# Substitutions in a minibinder against a bacterial putative methyltransferase

The target was a putative methyltransferase from bacteria: MGRRLTPKGEGEMKGKGNDGRGDNQDRDLWQTEQGFWDLLNAQYAFRFDCCASEQNKKTQQFSGNFESVHSVNMGWMNPPFSKAMAMFKHFFNVVKSGVAIYRFDNPETKIWQEVIFPNASWVFIPSGRVSYTPFDITIRGGLTRFPSALIGLNVEPPKSIKGFVLTAQRIGDNL

The starting binder had 63 residues: MSIKEYQKAIQEALKELGFKKIDSEKGDKSTRELYISEDGNTMIMIFYDFEKNDIWIFILKRY

In silico complex, binder last:
């Protein structure tokens, strides 16, 4: 099973009705995991699901054993947390272009500092109605505590999803 | 200065710059804070490691 746990895409603002907070249709489309993936896939046309099973694959071509895969064009990767370091190392080794998703509550850790940041083309934190962004905490009610980031490789950042791009980091380990 | 003294200075500086804290998570020997600018275009995540005496600052810009 190679899918990274993502925030639940449903239930946020569900049942609360329109309380005058100014929902829009683009935000409503982003409420579900499938709706979110469909927006990404409209831009990237993913050809391979790096970490999936027959039951949960997002693309026709997929792998349940990603480390045995040798070459990928336009790959999608949602790795299991328990193997994320190995999966990202392999992603950057064999994927020529693609997008991955991973938790963004721990960017100081080795997976971010030693693997993702040195190799990614960009890191993007979606905002809006997707339940994992802190920017919408007061709207969603049932938000998860672990926002997610998209990690790009040799592709442009998302154009149809609102969000933030990581532009700098500062490490004060000499304090 | 201790890391807690740096934390206080950073919190005061961010408040003076118009940032609002929108999330905070405490670990055993650490604290993580998230701030948003008044115009909503800048987020700052800060991780304070009280055990290693380290501070990470991550700056995110609306895209």
């Amino acid at each position: 099973m190679g899918r990274r746990l993502t925030p639940k895409g449903e239930g946020e603002m569900k049942g609360k009705g329109n309380d005058g907070r100014g929902d829009n249709q683009d935000r409503d489309l982003w409420q579900t995991e499938q709706g979110f993936w469909d927006l990404l896939n409209a831009q990237y046309a993913f050809r391979f699901d790096c970490c999936a099973s027959e039951q949960n694959k997002k693309t026709q071509q997929f792998s349940g054993n990603f480390e045995s895969v040798h070459s990928v064009n336009m790959g999608w990767m949602n790795p299991p947390f328990s193997k994320a370091m190995a999966m990202f190392k392999h992603f950057f080794n064999v994927v020529k272009s693609g997008v991955a998703i991973y938790r963004f509550d721990n960017p100081e850790t080795k997976i971010w500092q030693e693997v993702i940041f040195p190799n990614a083309s960009w890191v993007f934190i979606p905002s809006g109605r997707v339940s994992y962004t802190p920017f919408d905490i007061t709207i969603r009610g049932g938000l998860t505590r672990f926002p997610s980031a998209l990690i790009g490789l040799n592709v442009e950042p998302p154009k149809s999803i609102k969000g933030f791009v990581l532009t700098a980091q500062r490490i004060g380990d000499n304090l | 200065m201790s890391i807690k003294e740096y934390q206080k200075a950073i919190q005061e500086a961010l408040k003076e710059l118009g940032f609002k804290k929108i999330d905070s998570e405490k670990g055993d020997k650490s604290t993580r804070e998230l701030y948003i600018s008044e115009d909503g275009n800048t987020m700052i995540m800060i991780f304070y490691d009280f055990e290693k005496n380290d501070i990470w600052i991550f700056i995110l810009k609306r895209y």

All structures and outcomes here were predicted by computer, and none was checked by experiment.

## 1. Phe47→Lys + Phe58→Leu

Phe47→Lys + Phe58→Leu made the modelled interaction much weaker, so the starting design remained the reference. Binder Phe58, on strand 4, had rested against target Pro107, Glu108, Phe117, Leu166 and Gln169, while binder Phe47, on strand 3, touched target Glu108. The mutant could not be placed reliably on the target. Lost aromatic packing was a plausible cause, at either position or both.

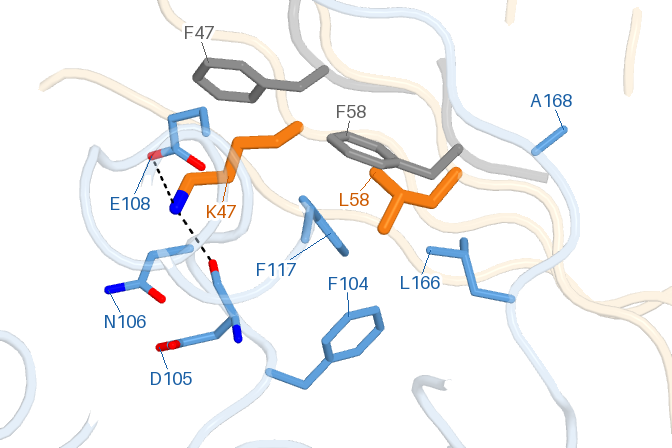
Phe47→Lys and Phe58→Leu (old side chains gray, new orange) near target Glu108, Phe117 and Leu166 (blue). The close-ups each come from a single predicted structure, whose polar contacts are dashed; some don't hold up in repeat predictions, and the text doesn't count them.

## 2. Asn53→Gly + Trp56→Tyr + Leu60→Met

Asn53→Gly + Trp56→Tyr + Leu60→Met gave a predicted gain and became the reference. All three lay on binder strand 4. Asn53 had only grazed the target's tail, whereas Gly53 formed a backbone hydrogen bond with target Leu175, perhaps helped by glycine's flexibility. Tyr56 kept tryptophan's contacts with target Glu108 and Ile171 and added Gln113. Met60 occupied the same hydrophobic patch as leucine: target Phe104, Ile125, Phe164 and Leu166. No single substitution could be credited.

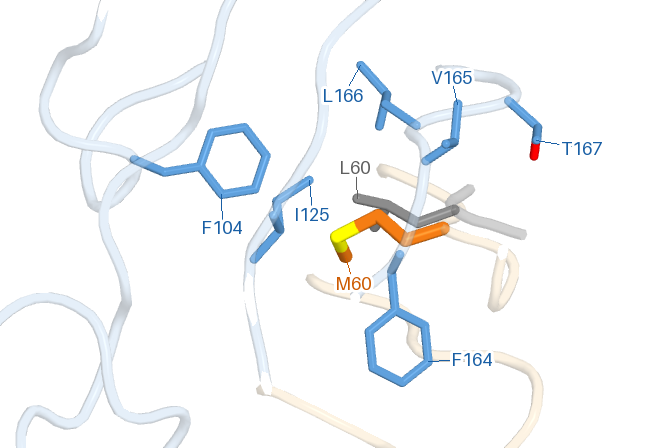
Leu60→Met among target Phe104, Ile125, Phe164 and Leu166.

## 3. Ile55→Ser + Phe58→Gln + Met60→Ile

A large predicted loss followed Ile55→Ser + Phe58→Gln + Met60→Ile, and the mutant was dropped. No dependable complex emerged. Binder Ile55 had leaned on target Leu175, and binder Phe58 and Met60 had covered largely nonpolar surfaces. Polar serine and glutamine probably suited their sites poorly, and branched isoleucine may have fitted differently from methionine.

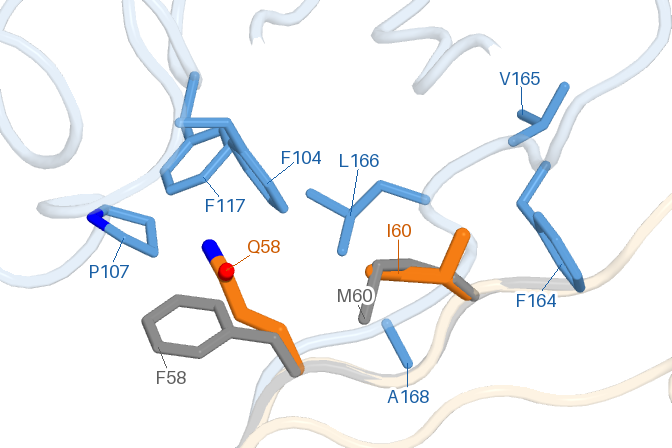
Phe58→Gln and Met60→Ile, overlaid on the earlier pose, near target Phe104, Phe117 and Leu166.

## 4. Arg32→Gln + Met43→Ile + Gly53→Trp

With Arg32→Gln + Met43→Ile + Gly53→Trp, the modelled interaction became far weaker and the reference stood. Binder Arg32, on strand 2, had made a salt bridge to target Glu108, hydrogen-bonded to the Asp105 backbone and touched Phe146. Shorter, neutral glutamine kept none of these. Binder Trp53 lost the backbone bond to target Leu175, while binder Ile43 still met target Phe164, making positions 32 and 53 the likelier causes.

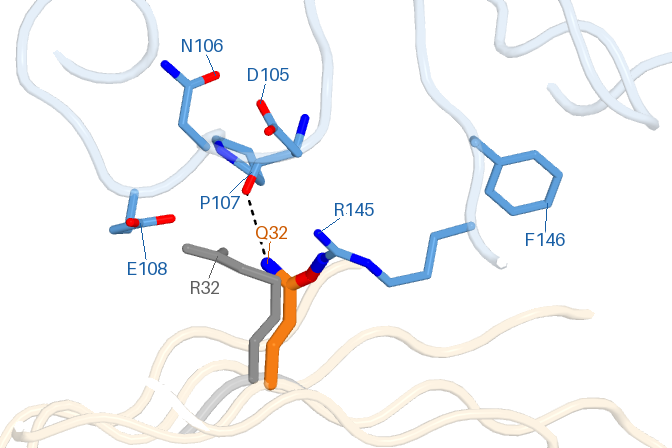
Arg32→Gln beside target Asp105, Glu108 and Phe146.

## 5. Arg32→Lys + Tyr56→Trp

Arg32→Lys + Tyr56→Trp produced a large predicted loss and was not kept. Despite its positive charge, binder Lys32 lost the links to target Glu108 and Asp105. Binder Trp56 contacted target Arg170 instead of Ile171, and the backbone of neighbouring Ile57 switched from target Arg170 to Gln169. Hydrogen bonds to target Asn174 and Leu175 also disappeared, suggesting disturbed pairing along the tail.

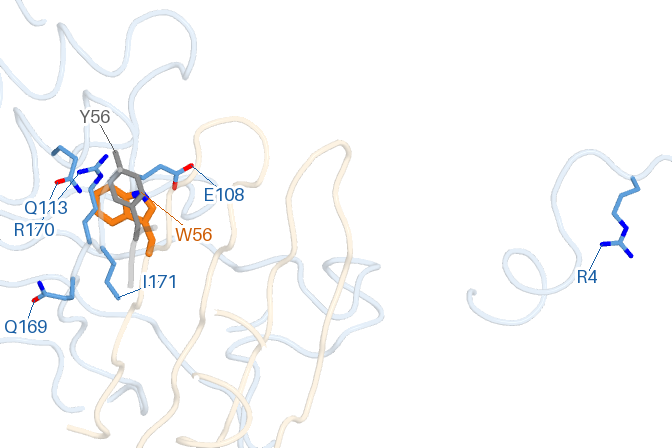
Tyr56→Trp with target Glu108, Gln113, Arg170 and Ile171.

## 6. Ile57→Leu + Lys61→Leu

The modelled interaction weakened with Ile57→Leu + Lys61→Leu, leaving the reference unchanged. The leucines preserved the backbone bonds to target Arg170 and Val165, respectively, and binder Leu61 still touched target Thr167. Binder Tyr56 lost contact with target Gln113, but otherwise the contacts offered little explanation.

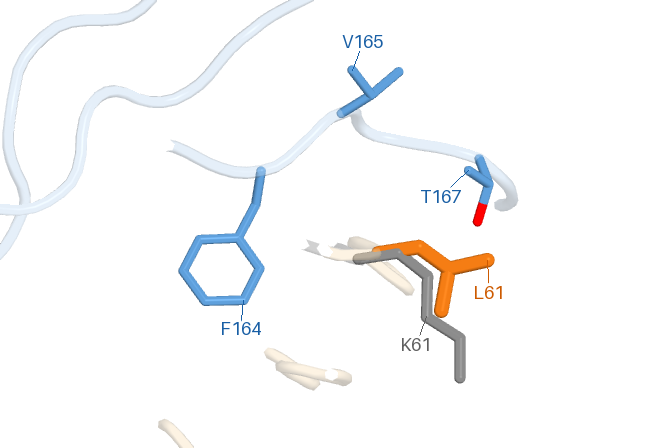
Lys61→Leu near target Phe164, Val165 and Thr167.

## 7. Glu25→Tyr + Leu34→Tyr

Glu25→Tyr + Leu34→Tyr brought a predicted loss and was set aside. Binder position 25, on strand 1, only skimmed target Arg145 before and after. On strand 2, binder Leu34 had packed against target Phe146, whereas tyrosine made only glancing contacts, possibly because its ring fitted poorly. A new contact between binder Ile36 and target Phe164 apparently did not compensate.

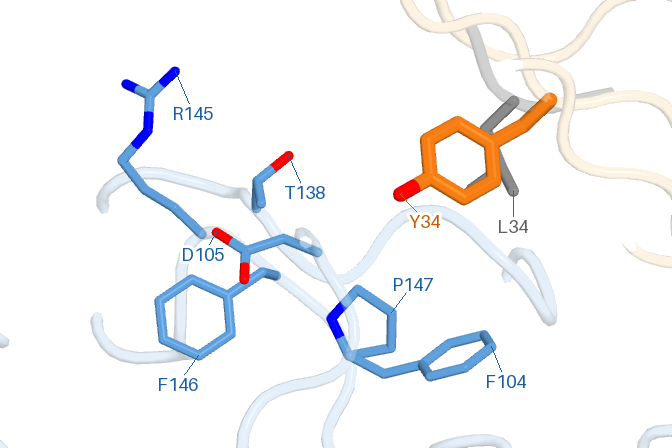
Leu34→Tyr near target Phe104, Asp105, Phe146 and Pro147.

## 8. Phe58→Met + Tyr63→Trp

Phe58→Met + Tyr63→Trp sharply weakened the modelled interaction and was discarded. Binder Tyr63, the last residue, had lain against target Phe124, Pro157 and Val165. The mutant's placement was too uncertain to read new contacts. As in mutants 1 and 3, this hinted that binder position 58 needed its ring, although the bulkier Trp63 could have contributed.

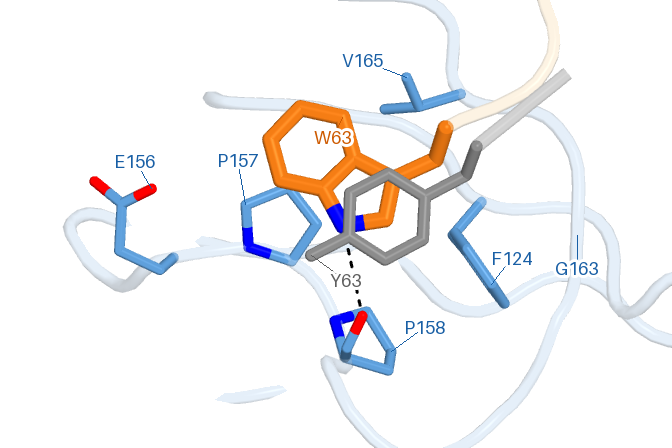
Tyr63→Trp beside target Phe124, Pro157 and Val165.

## 9. Asp23→Arg + Arg32→Tyr + Ile55→Trp

For Asp23→Arg + Arg32→Tyr + Ile55→Trp, the predicted loss was large, and the reference stayed. No trustworthy binding arrangement was found. Binder Asp23 and Arg32 had formed salt bridges with target Arg145 and Glu108, respectively. Reversing one charge and removing the other probably spoiled both pairings, while tryptophan added bulk where isoleucine had met target Leu175.

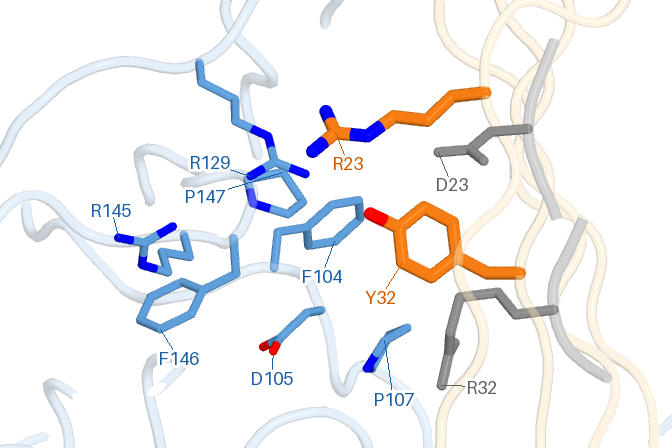
Asp23→Arg and Arg32→Tyr near target Asp105, Arg145 and Phe146.

## 10. Arg32→Lys + Asp54→Asn + Tyr63→His

Arg32→Lys + Asp54→Asn + Tyr63→His left the modelled interaction weaker and was not adopted. Here binder Lys32 retained arginine's contacts, including the salt bridge, and His63 retained tyrosine's. Binder Asn54 lost the hydrogen bond to the target Asn174 backbone, and binder Phe58 came away from target Glu108. These modest differences did not identify a cause.

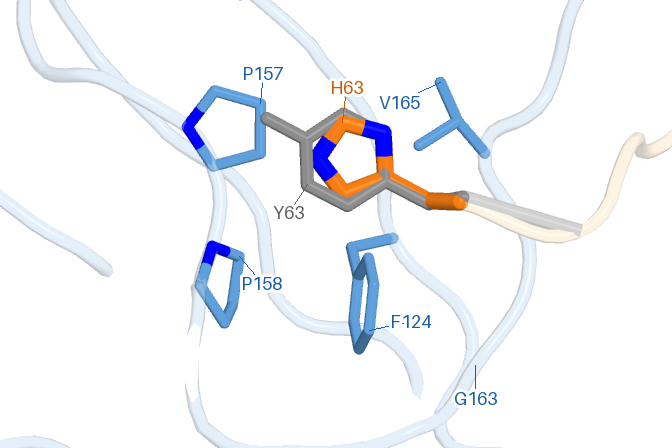
Tyr63→His with target Phe124, Pro157 and Val165.

## 11. Ser24→Trp + Ile55→Trp + Met60→Trp

The modelled interaction was much weaker after Ser24→Trp + Ile55→Trp + Met60→Trp, so none was retained. Binder Trp60 still reached the hydrophobic patch and added a hydrogen bond to the target Val123 backbone, but the binder shifted. Its position 24 let go of target Arg145, positions 53 and 55 of Leu175, and Arg32 lost its salt bridge to target Glu108. The added bulk may have forced that movement.

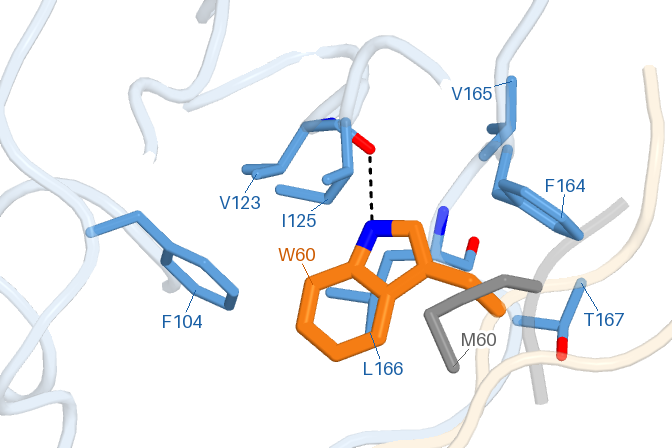
Met60→Trp among target Phe104, Val123, Ile125 and Phe164.

## 12. Asp54→Val + Tyr63→Met

Asp54→Val + Tyr63→Met strengthened the modelled interaction and became the reference. Binder Met63 preserved the packing with target Phe124, Pro157 and Val165 and the backbone bond to Gly163. Binder Val54 gave up aspartate's packing on target Asp173 and its bond to Asn174, while binder Ile3 reached target Leu175. The contacts did not clearly explain the gain, though valine's preference for strands may have helped.

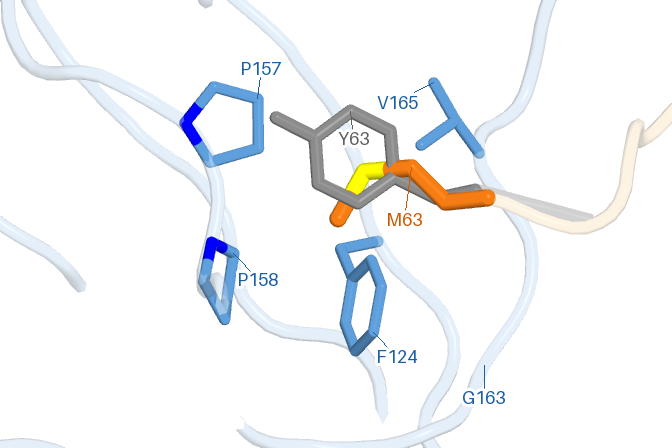
Tyr63→Met beside target Phe124, Pro157, Gly163 and Val165.

## 13. Ser30→Thr + Ile55→Val + Met63→His

A predicted loss came with Ser30→Thr + Ile55→Val + Met63→His, which was dropped. Binder position 30 had no lasting target contact either way. Binder Val55 lost target Leu175 and moved its backbone bond from Gly172 to Ile171. Binder His63 traded packing on target Pro157 for a hydrogen bond to the Pro158 backbone. Reduced nonpolar contact at both positions was a possible explanation.

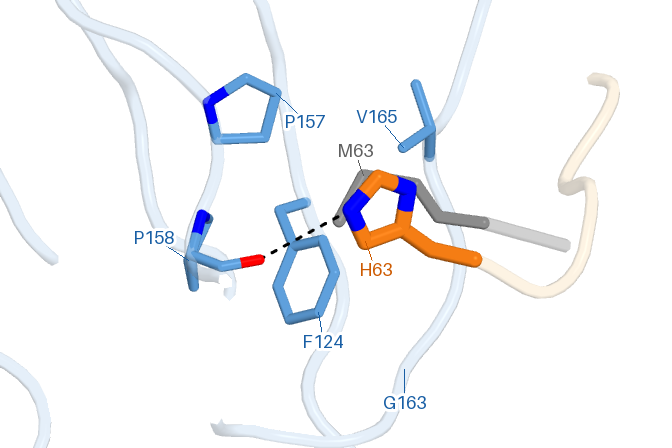
Met63→His near target Phe124, Pro157 and Pro158.

## 14. Met43→Ile + Tyr56→Trp + Lys61→Val

Met43→Ile + Tyr56→Trp + Lys61→Val weakened the modelled interaction, and mutant 12 remained the reference. Binder Ile43 gained target Phe135, while binder Val61 kept its backbone bond to target Val165 but lost Thr167. Binder Trp56 exchanged target Ile171 for Gln169 and Arg170, and binder Phe58 lost target Gln169. The resemblance to mutant 5 cast suspicion on tryptophan without isolating it.

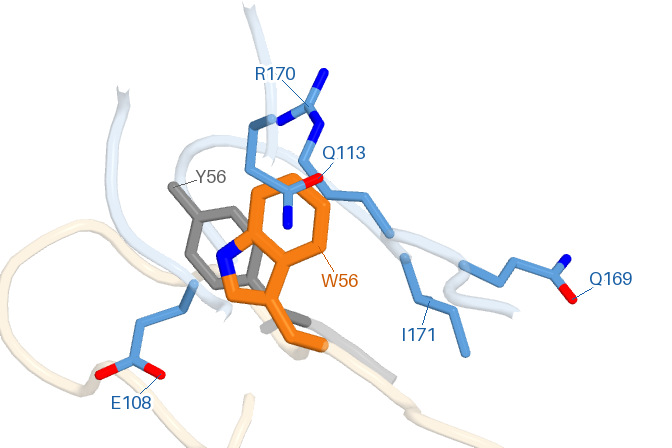
Tyr56→Trp near target Gln169, Arg170 and Ile171.

## 15. Arg32→Lys + Met43→Ile + Val54→Asn

The result of Arg32→Lys + Met43→Ile + Val54→Asn was a predicted loss, and nothing was carried forward. Binder Lys32 held the target Asp105 backbone but lost the Glu108 salt bridge, suggesting that lysine was an unreliable replacement for arginine. Binder Ile43 still touched target Phe164, though binder Met60 no longer did, and binder Asn54 settled against target Asp173.

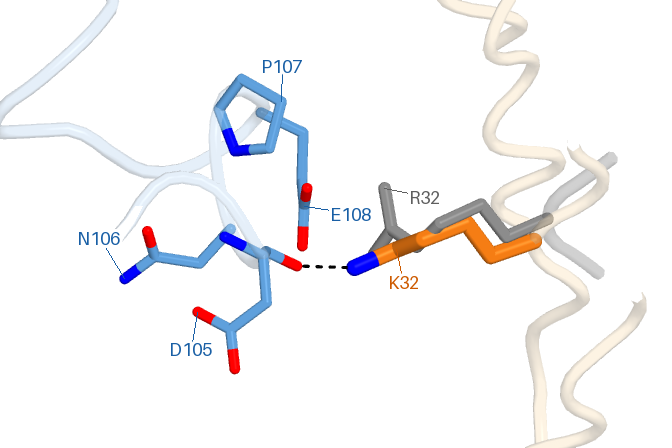
Arg32→Lys beside target Asp105 and Glu108.

## 16. Met43→Ile + Ile59→Thr + Lys61→Val

With Met43→Ile + Ile59→Thr + Lys61→Val, the modelled interaction grew stronger, and all three were kept. Binder Ile43 now contacted target Thr133, Pro134 and Phe135 as well as Phe164. Binder Thr59 and Val61 shed side-chain packing but retained backbone bonds to target Thr167 and Val165. Binder Arg32 moved its hydrogen bond to target Asn106, and binder Lys52 and Gly53 paired with target Asn174. Since mutant 14 also carried Ile43 and Val61, the difference presumably lay in adding Thr59, keeping Tyr56, or both.

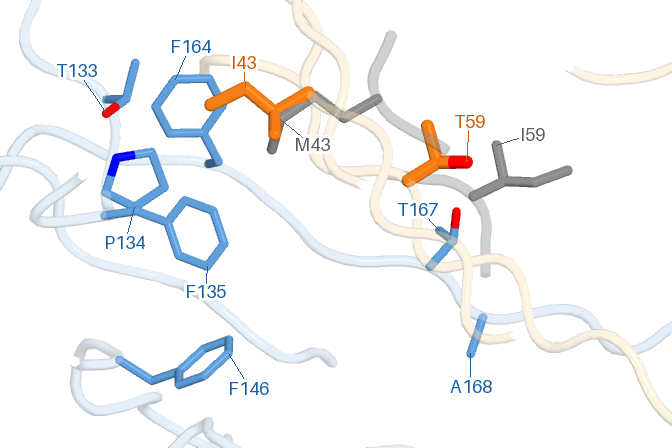
Met43→Ile and Ile59→Thr near target Thr133, Pro134, Phe135 and Thr167.

## The best design and what the target wants

Mutant 16, which inherited the substitutions of mutants 2 and 12, was best overall, with a large predicted gain over the start and a confidently modelled interface: MSIKEYQKAIQEALKELGFKKIDSEKGDKSTRELYISEDGNTIIMIFYDFEKGVIYIFTMVRM

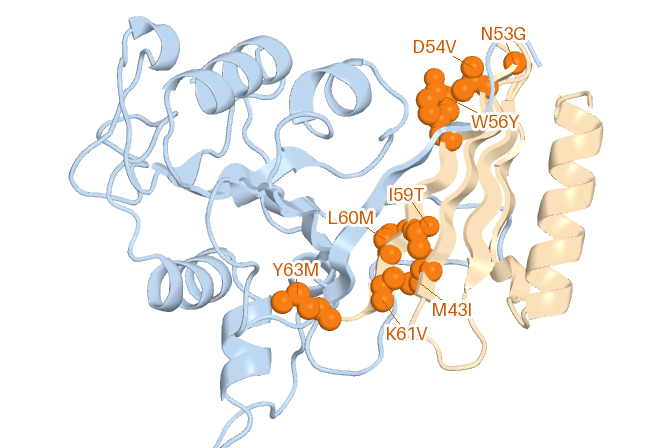
The final complex, with the target pale blue, the binder pale orange and side chains changed from the start as orange spheres.

The predictions favored a binder whose strand 4 and flanking residues paired backbone to backbone along target Gly163 to Leu175, with mostly nonpolar side chains covering the adjacent surface. On the binder, that meant aromatic Phe58 against target Pro107 and Phe117, flexible Met60 in the patch around target Phe104, Met63 beside target Pro157, and Ile55 on target Leu175. They also favored binder Arg32 for its salt bridge to target Glu108. Small Gly53, aromatic Tyr56 and the branched Ile43, Val54, Thr59 and Val61 were supported only in combination.

The predictions disfavored mutants that replaced binder Phe58 or Arg32, even with lysine for arginine, shrank Ile55, put histidine at 63, or introduced tryptophan along the pairing strand. Every mutant combined substitutions, so these preferences remained inferences.